# Redesigning a nanobody against a Rhodovarius monooxygenase

The target is antibiotic biosynthesis monooxygenase from Rhodovarius.

Target sequence: MPVLVLVELRLKPTKRQEIMASVPAFEAATRQEAGCLAFDVMYSSTDVDLMCSVGRWKDRMSAQAHQEADHTVAMIDVALEHGTDAPRFTVVDVG

Starting nanobody, numbered sequentially: DVQLQASGGGSVQAGGSLRLSCVASQNFKKAFAVGWYRQVPGSQRERVALIYGPKPYLAGSVEGRFTISRDNAKNSIYLQMNNLKPEDSAVYYCRALTFENYWGQGTQVTVSS

Backbone model:
């Protein structure tokens, strides 16, 4: 059953530009993953430190595998090096 | 449905060591992140150590003194705390993250000067 995954990540101001610059490559790599139906990174119009992603995945297994993909780990590594907490996840089954 | 049971807290003098353990129920291997957080009264929980995927991340204040490890065969997460300081006194919570957050009960660590 397909799932939507919303990921919220609060960026440290000192890392915001570095992370945002890596987003296009991250999106491109994610869209090539097996089971990725759509994937986009978005930013809050009023909170400059809030970055979100919305992904549609074929199933929960595909969404789980994304968390372990090299490009995902590399993105998380940059974000977490400066004490940023882990991302917040919301997952919804969709038909 | 990960249930977490933390233990190993206690009182120790500054410079001492403690090892916290957290044993998980079934489905532990589905967690893509596991960690330890701490909280003093009146403050939010703060991250102490986190394993996200294959890599550990330590708070700057504990780097070089604390080590986090994960043993999937024993469904366990450990925090080795060396060279403890009074400012490390807190309630420590273990965490497992699937797409949901699972928290253990707190275990008190008290470091006297």
């Amino acid at each position: 059953m397909p799932v939507l995954v919303l990921v919220e990540l609060r960026l440290k101001p000192t890392k915001r530009q570095e992370i945002m610059a890596s987003v296009p490559a991250f999106e491109a790599a994610t869209r090539q993953e097996a089971g990725c139906l759509a994937f986009d990174v978005m930013y809050s119009s009023t909170d400059v430190d809030l970055m979100c992603s919305v992904g549609r995945w074929k199933d929960r297994m595909s969404a789980q595998a994304h968390q372990e993909a090299d490009h995902t780990v590399a993105m998380i590594d940059v974000a977490l090096e400066h004490g940023t907490d882990a991302p917040r996840f919301t997952v919804v089954d969709v038909g | 449905d990960v249930q977490l049971q933390a233990s190993g807290g206690g009182s120790v003098q500054a410079g001492g060591s403690l090892r916290l353990s957290c044993v998980a129920s079934q489905n532990f291997k589905k967690a893509f992140a596991v960690g330890w957080y701490r909280q003093v009264p009146g403050s939010q929980r703060e991250r102490v150590a986190l394993i996200y995927g294959p890599k550990p991340y330590l708070a700057g204040s504990v780097e070089g003194r604390f080590t986090i490890s994960r043993d999937n065969a024993k469904n366990s997460i450990y925090l080795q705390m060396n060279n403890l300081k009074p400012e490390d006194s807190a309630v420590y919570y273990c965490r497992a993250l699937t797409f949901e957050n699972y928290w253990g009960q707190g275990t008190q660590v008290t470091v006297s000067s």

All structures and effects on binding here are computed, not measured, and reflect how a structure prediction model judges the interface.

## Y52->W and L97->T

What comes of Y52->W in CDR2 together with L97->T in CDR3? The variant ranks better and becomes the current lead. Tryptophan keeps tyrosine's contacts with target I76 and P87, trades L80 and A86 for F89, and hydrogen-bonds to the backbone of Q67. The smaller T97 gives up leucine's contact with target F89. The broader ring may suit this hydrophobic patch, though neither substitution is tested alone.

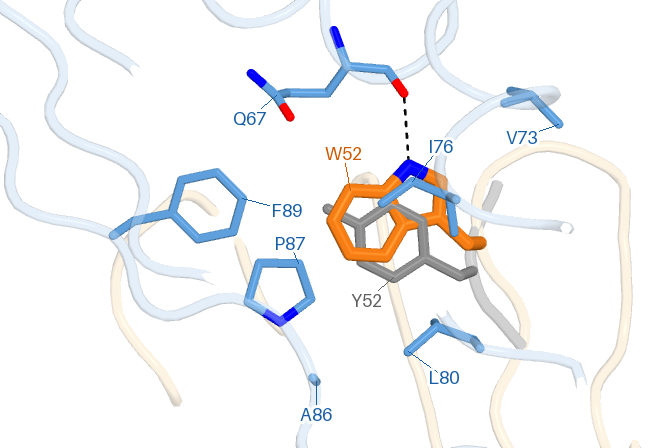
Y52->W near target Q67, I76, P87 and F89, with the old side chain gray, the new one orange and target residues blue. In every panel, a dashed line is a polar contact in that particular model; only those that persist from model to model count as bonds in the text.

## F32->L and Y57->F

How does the lead take F32->L in CDR1 with Y57->F in CDR2? Predicted binding is far weaker, and the model cannot place the nanobody reliably. In the lead, F32 rests against target Q67, E68 and F89, and Y57 against I76, D77 and L80. One position loses an aromatic ring and the other a hydroxyl, and the pair cannot tell us which matters.

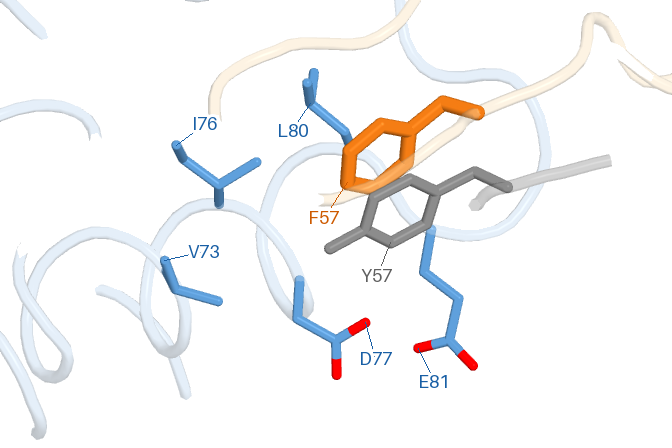
Y57->F beside target I76, D77 and L80.

## K30->D

Does reversing a CDR1 charge with K30->D matter? The ranking is about the same, so the lead stays. Both residues hydrogen-bond to target Q64 through their own backbone, which probably makes the side chain unimportant in this pose.

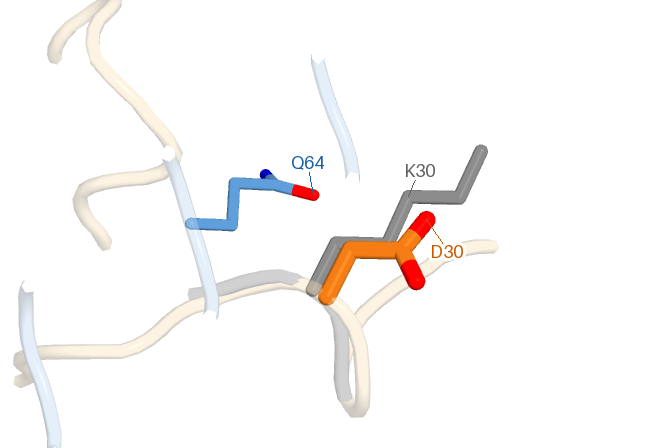
K30->D next to target Q64.

## A33->I and W52->H

What about A33->I in CDR1 plus W52->H in CDR2? This variant is superior by the score and takes over as the lead. Alanine had no consistent contact, whereas isoleucine reaches target I76 and A86. Histidine leaves Q67, P87 and F89 to lie along target V73, I76 and L80 and hydrogen-bond to D77.

The pose shifts, and binder K30 swaps target Q64 for contacts with E68 and a salt bridge to D70. The substitutions may be complementary, with one adding hydrophobic bulk and the other a compact, polar ring.

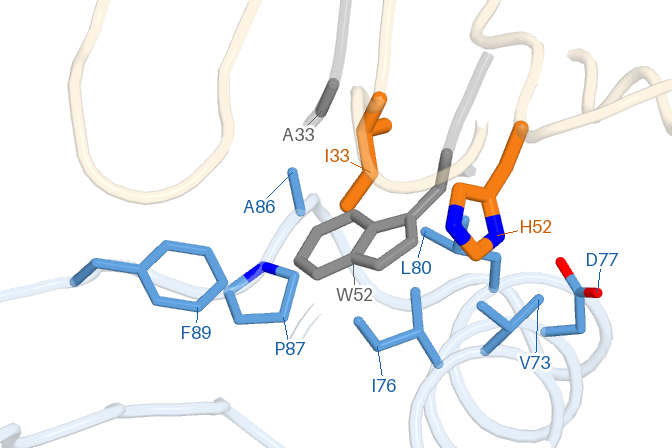
W52->H and A33->I among target V73, I76, D77, L80 and A86.

## G53->R and Y57->F

How do G53->R and Y57->F fare together in CDR2? They rank worse, and neither is kept. Arginine touches target V73, where glycine had no steady partner. F57 retains tyrosine's contacts with target D77, L80 and E81 but cannot hydrogen-bond to D77. Binder K30 also loses target E68 and D70, so replacing a flexible glycine may disturb the neighboring loops.

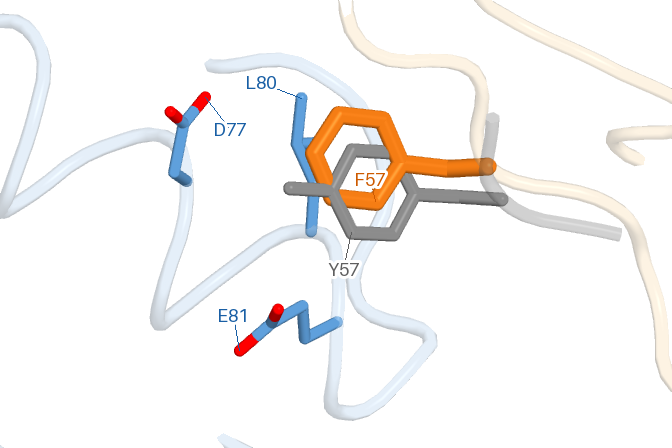
Y57->F against target D77, L80 and E81.

## Y57->Q and T98->D

What happens with Y57->Q in CDR2 and T98->D in CDR3? Predicted binding hardly moves, and the lead is unchanged. Glutamine exchanges tyrosine's packing and its bond to target D77 for hydrogen bonds to the backbone of L80 and G83, perhaps an even trade. Position 98 only grazes target Q67 and F89 with either side chain.

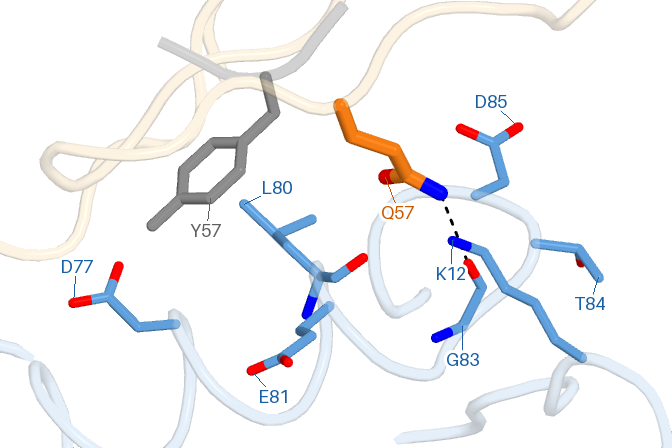
Y57->Q near target D77, L80, E81 and G83.

## K55->R and T98->N

And K55->R in CDR2 with T98->N in CDR3? The pair ranks better and gives us a new lead. Lysine's salt bridge to target D77 fades to a light touch with arginine, and N98 merely brushes target Q64 and F89. Binder I33 does gain target L80, but the contacts offer no clear explanation.

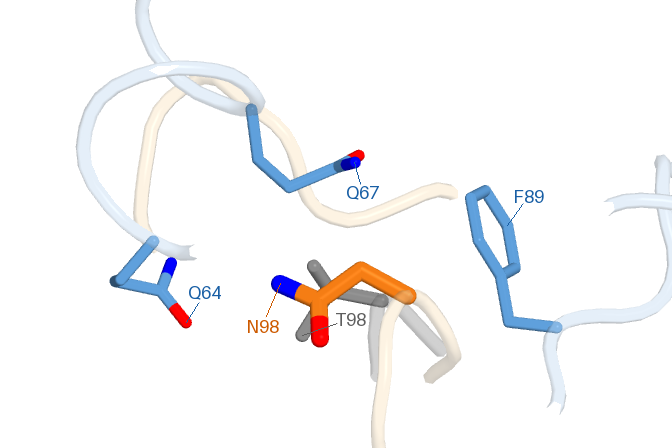
T98->N near target Q64, Q67 and F89.

## T97->L and F99->H

What do T97->L and F99->H do in CDR3? The variant is far inferior by the score and is set aside. F99 had nestled among target V5, A63, Q64, Q67, F89 and V91, while histidine only skims R88 and F89 in a shifted pose. Position 97 goes from a faint contact with target F89 to a backbone hydrogen bond with it. A polar ring probably suits the largely hydrophobic F99 site poorly, although the two effects are not separated.

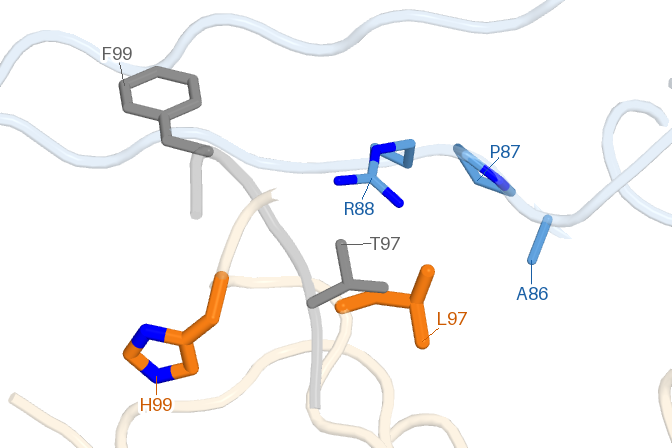
F99->H and T97->L near target A86, P87 and R88, with the old binder laid onto the new pose.

## A31->D

Can CDR1 accommodate A31->D? Predicted binding is weaker, so alanine stays. Its methyl group sits against target Q67, whereas aspartate finds no lasting partner and the nanobody adopts a different pose. A negative charge may be unwelcome so near the target's acidic E68.

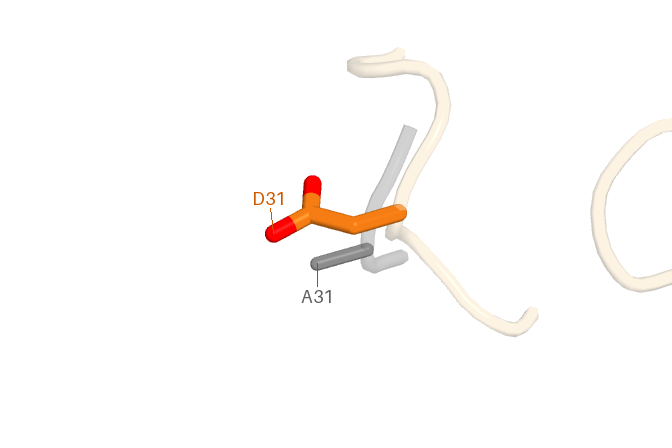
A31->D with the old binder laid onto the new pose and no target residue close enough to draw.

## I33->T and N98->S

Where do I33->T in CDR1 and N98->S in CDR3 take us? They rank far worse, with no dependable pose, and are dropped. I33 had met hydrophobic target residues I76, L80 and A86, while N98 made only marginal contacts. Shrinking isoleucine to polar threonine is a plausible cause, but serine may contribute.

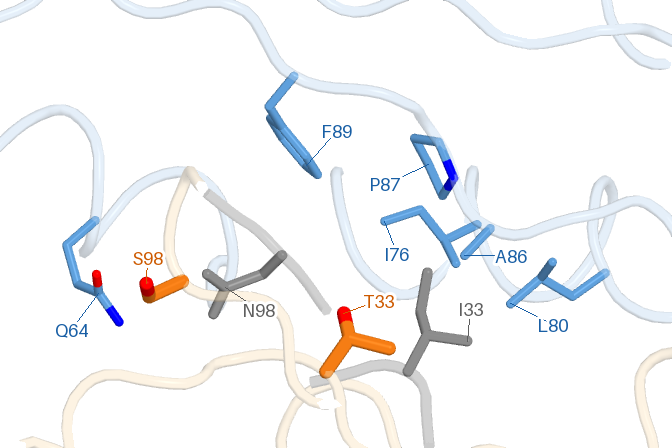
I33->T and N98->S with target Q64, I76, L80, A86 and F89.

## K30->M and H52->M

What if K30->M in CDR1 accompanies H52->M in CDR2? Predicted binding is much weaker, the model settles on no clear placement, and the lead stands. Methionine can reproduce neither K30's salt bridge to target D70 nor H52's hydrogen bond to target D77. Either loss could matter on this acidic surface.

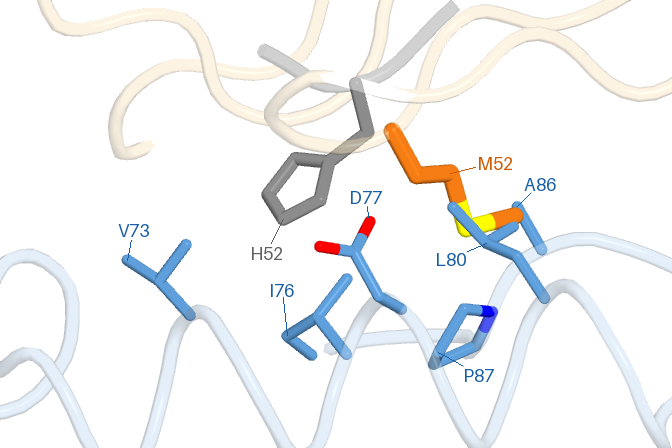
H52->M near target V73, I76, D77 and L80, with the variant laid onto the earlier pose.

## K30->N and L50->I

How about K30->N in CDR1 with L50->I in CDR2? This variant is far inferior by the score and goes no further. Short, neutral asparagine loses lysine's contacts with target E68, D70 and V73, while position 50 moves from target A86 to L80. Lysine may matter more now that the pose engages its side chain, but the change at 50 could also be responsible.

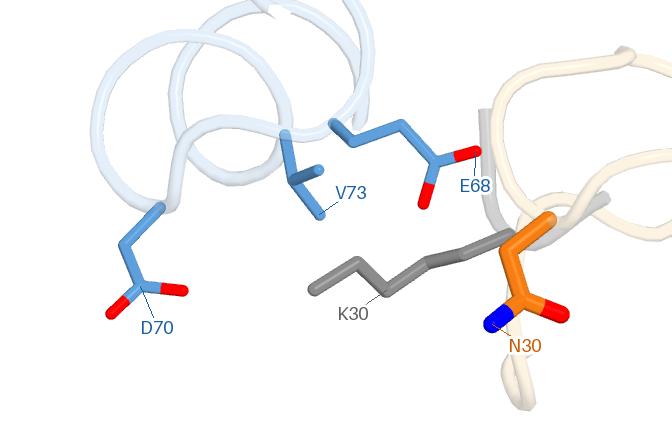
K30->N near target E68, D70 and V73.

## N98->I

What does N98->I do alone in CDR3? It ranks far worse, so asparagine is retained. Isoleucine leans on target Q67, where asparagine only brushed Q64 and F89, and binder K30 loses its packing against target E68. These modest changes do not explain so large a drop, though the loop may prefer a polar residue here.

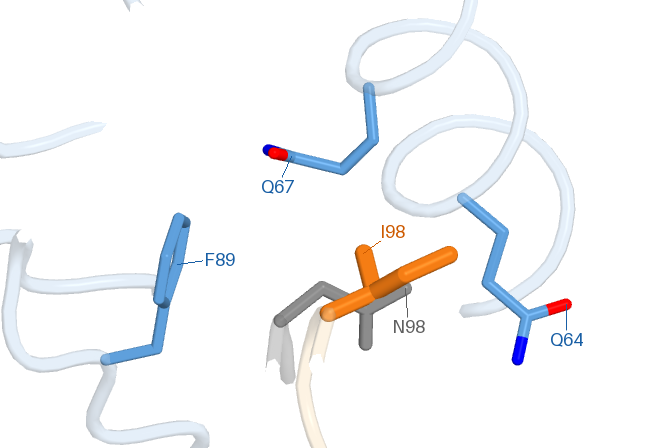
N98->I among target Q64, Q67 and F89.

## I33->L

Does swapping isomers with I33->L in CDR1 make a difference? Predicted binding is far weaker, and isoleucine stays. Leucine loses target I76, L80 and A86 and only just reaches F89, while framework Y37 loses its hydrogen bond to target D85. The two side chains are equally large and similarly hydrophobic, so the position of the branch seems to decide the fit.

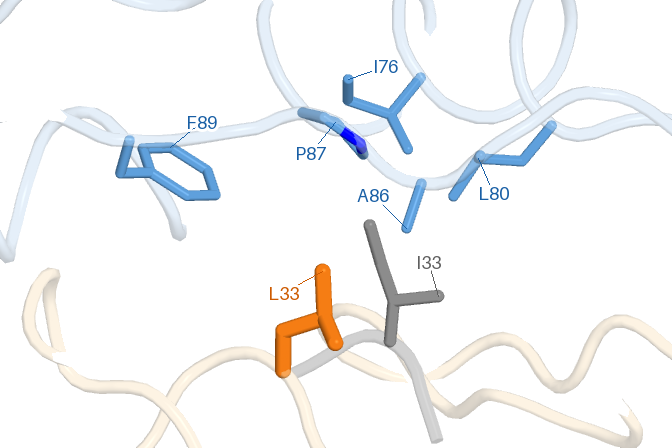
I33->L with target I76, L80, A86 and F89.

## H52->D

What is the effect of H52->D in CDR2? The variant ranks much worse, yields no trustworthy pose and is discarded. Histidine covers target V73, I76 and L80 and bonds to D77. Aspartate offers little hydrophobic surface and would bring a negative charge near D77, which probably repels it.

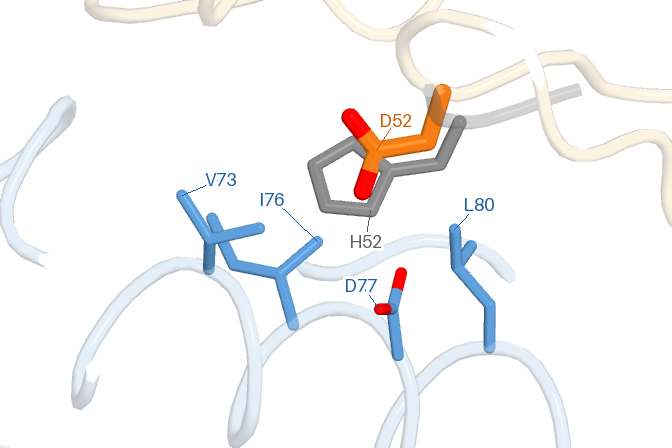
H52->D beside target V73, I76, D77 and L80.

## K30->H and T97->N

How do K30->H in CDR1 and T97->N in CDR3 compare with the lead? They are far inferior by the score and are not adopted. Histidine, shorter than lysine and mostly neutral, holds none of its contacts with target E68, D70 and V73. N97 replaces a slight touch on target F89 with a hydrogen bond to the backbone of P87. Losing lysine is again a likely cost, though it is not isolated.

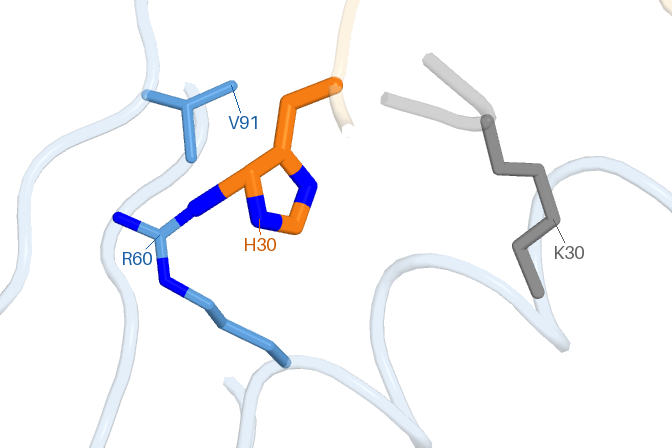
K30->H with target R60 and V91, the old binder laid onto the new pose.

## Y57->F

What does Y57->F do by itself in CDR2? Predicted binding is stronger, and this variant becomes the lead. Phenylalanine gives up tyrosine's hydrogen bonds to target D77 but lies against D77, L80 and E81. Binder R55 gains a salt bridge to target E81, and framework R47 bonds to the backbone of target L80, perhaps outweighing the losses. The earlier setbacks with Y57->F may therefore reflect its partners, F32->L and G53->R, although the surrounding design also differed.

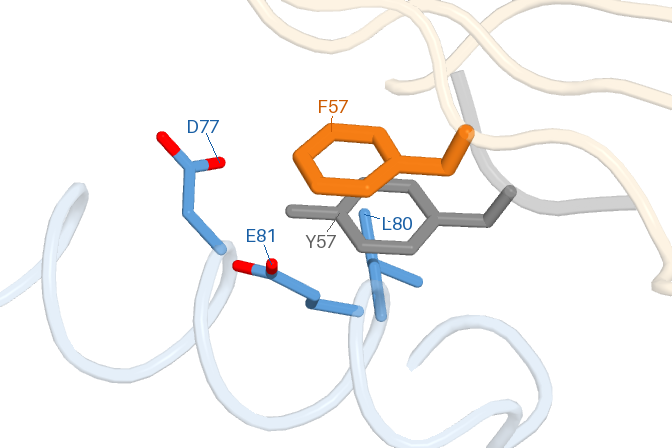
Y57->F alongside target D77, L80 and E81.

## The final design

The best design overall carries A33->I, Y52->H, K55->R, Y57->F, L97->T and T98->N. It ranks far better than the start, and its interface is predicted with confidence.

Final sequence: DVQLQASGGGSVQAGGSLRLSCVASQNFKKAFIVGWYRQVPGSQRERVALIHGPRPFLAGSVEGRFTISRDNAKNSIYLQMNNLKPEDSAVYYCRATNFENYWGQGTQVTVSS

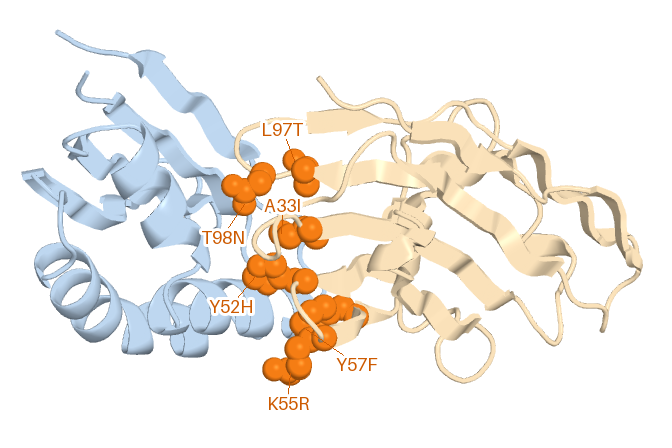
The final complex, with the target pale blue, the binder pale orange and side chains that differ from the start as orange spheres.

## What this target wants from a binder

The predictions favor well-shaped nonpolar side chains at two sites. Binder F99 sits among target V5, A63, F89 and V91, while I33 meets target L80 and A86. Along the target helix bearing V73, I76, D77 and L80, they favor a ring at binder 52, with histidine adding a hydrogen bond, and phenylalanine at 57.

Around these sites, the models place positive charges opposite the target's acids: binder R55 by D77 and E81, R95 by D85, and K30 by E68. Framework Y37 and R47 add hydrogen bonds, and binder E100 pairs with target R60.

Single substitutions argue against aspartate at binder 31 or 52, leucine at 33 and isoleucine at 98. With less certainty, since the evidence comes from pairs, the predictions also favor keeping F32, G53, F99 and, in the final pose, K30.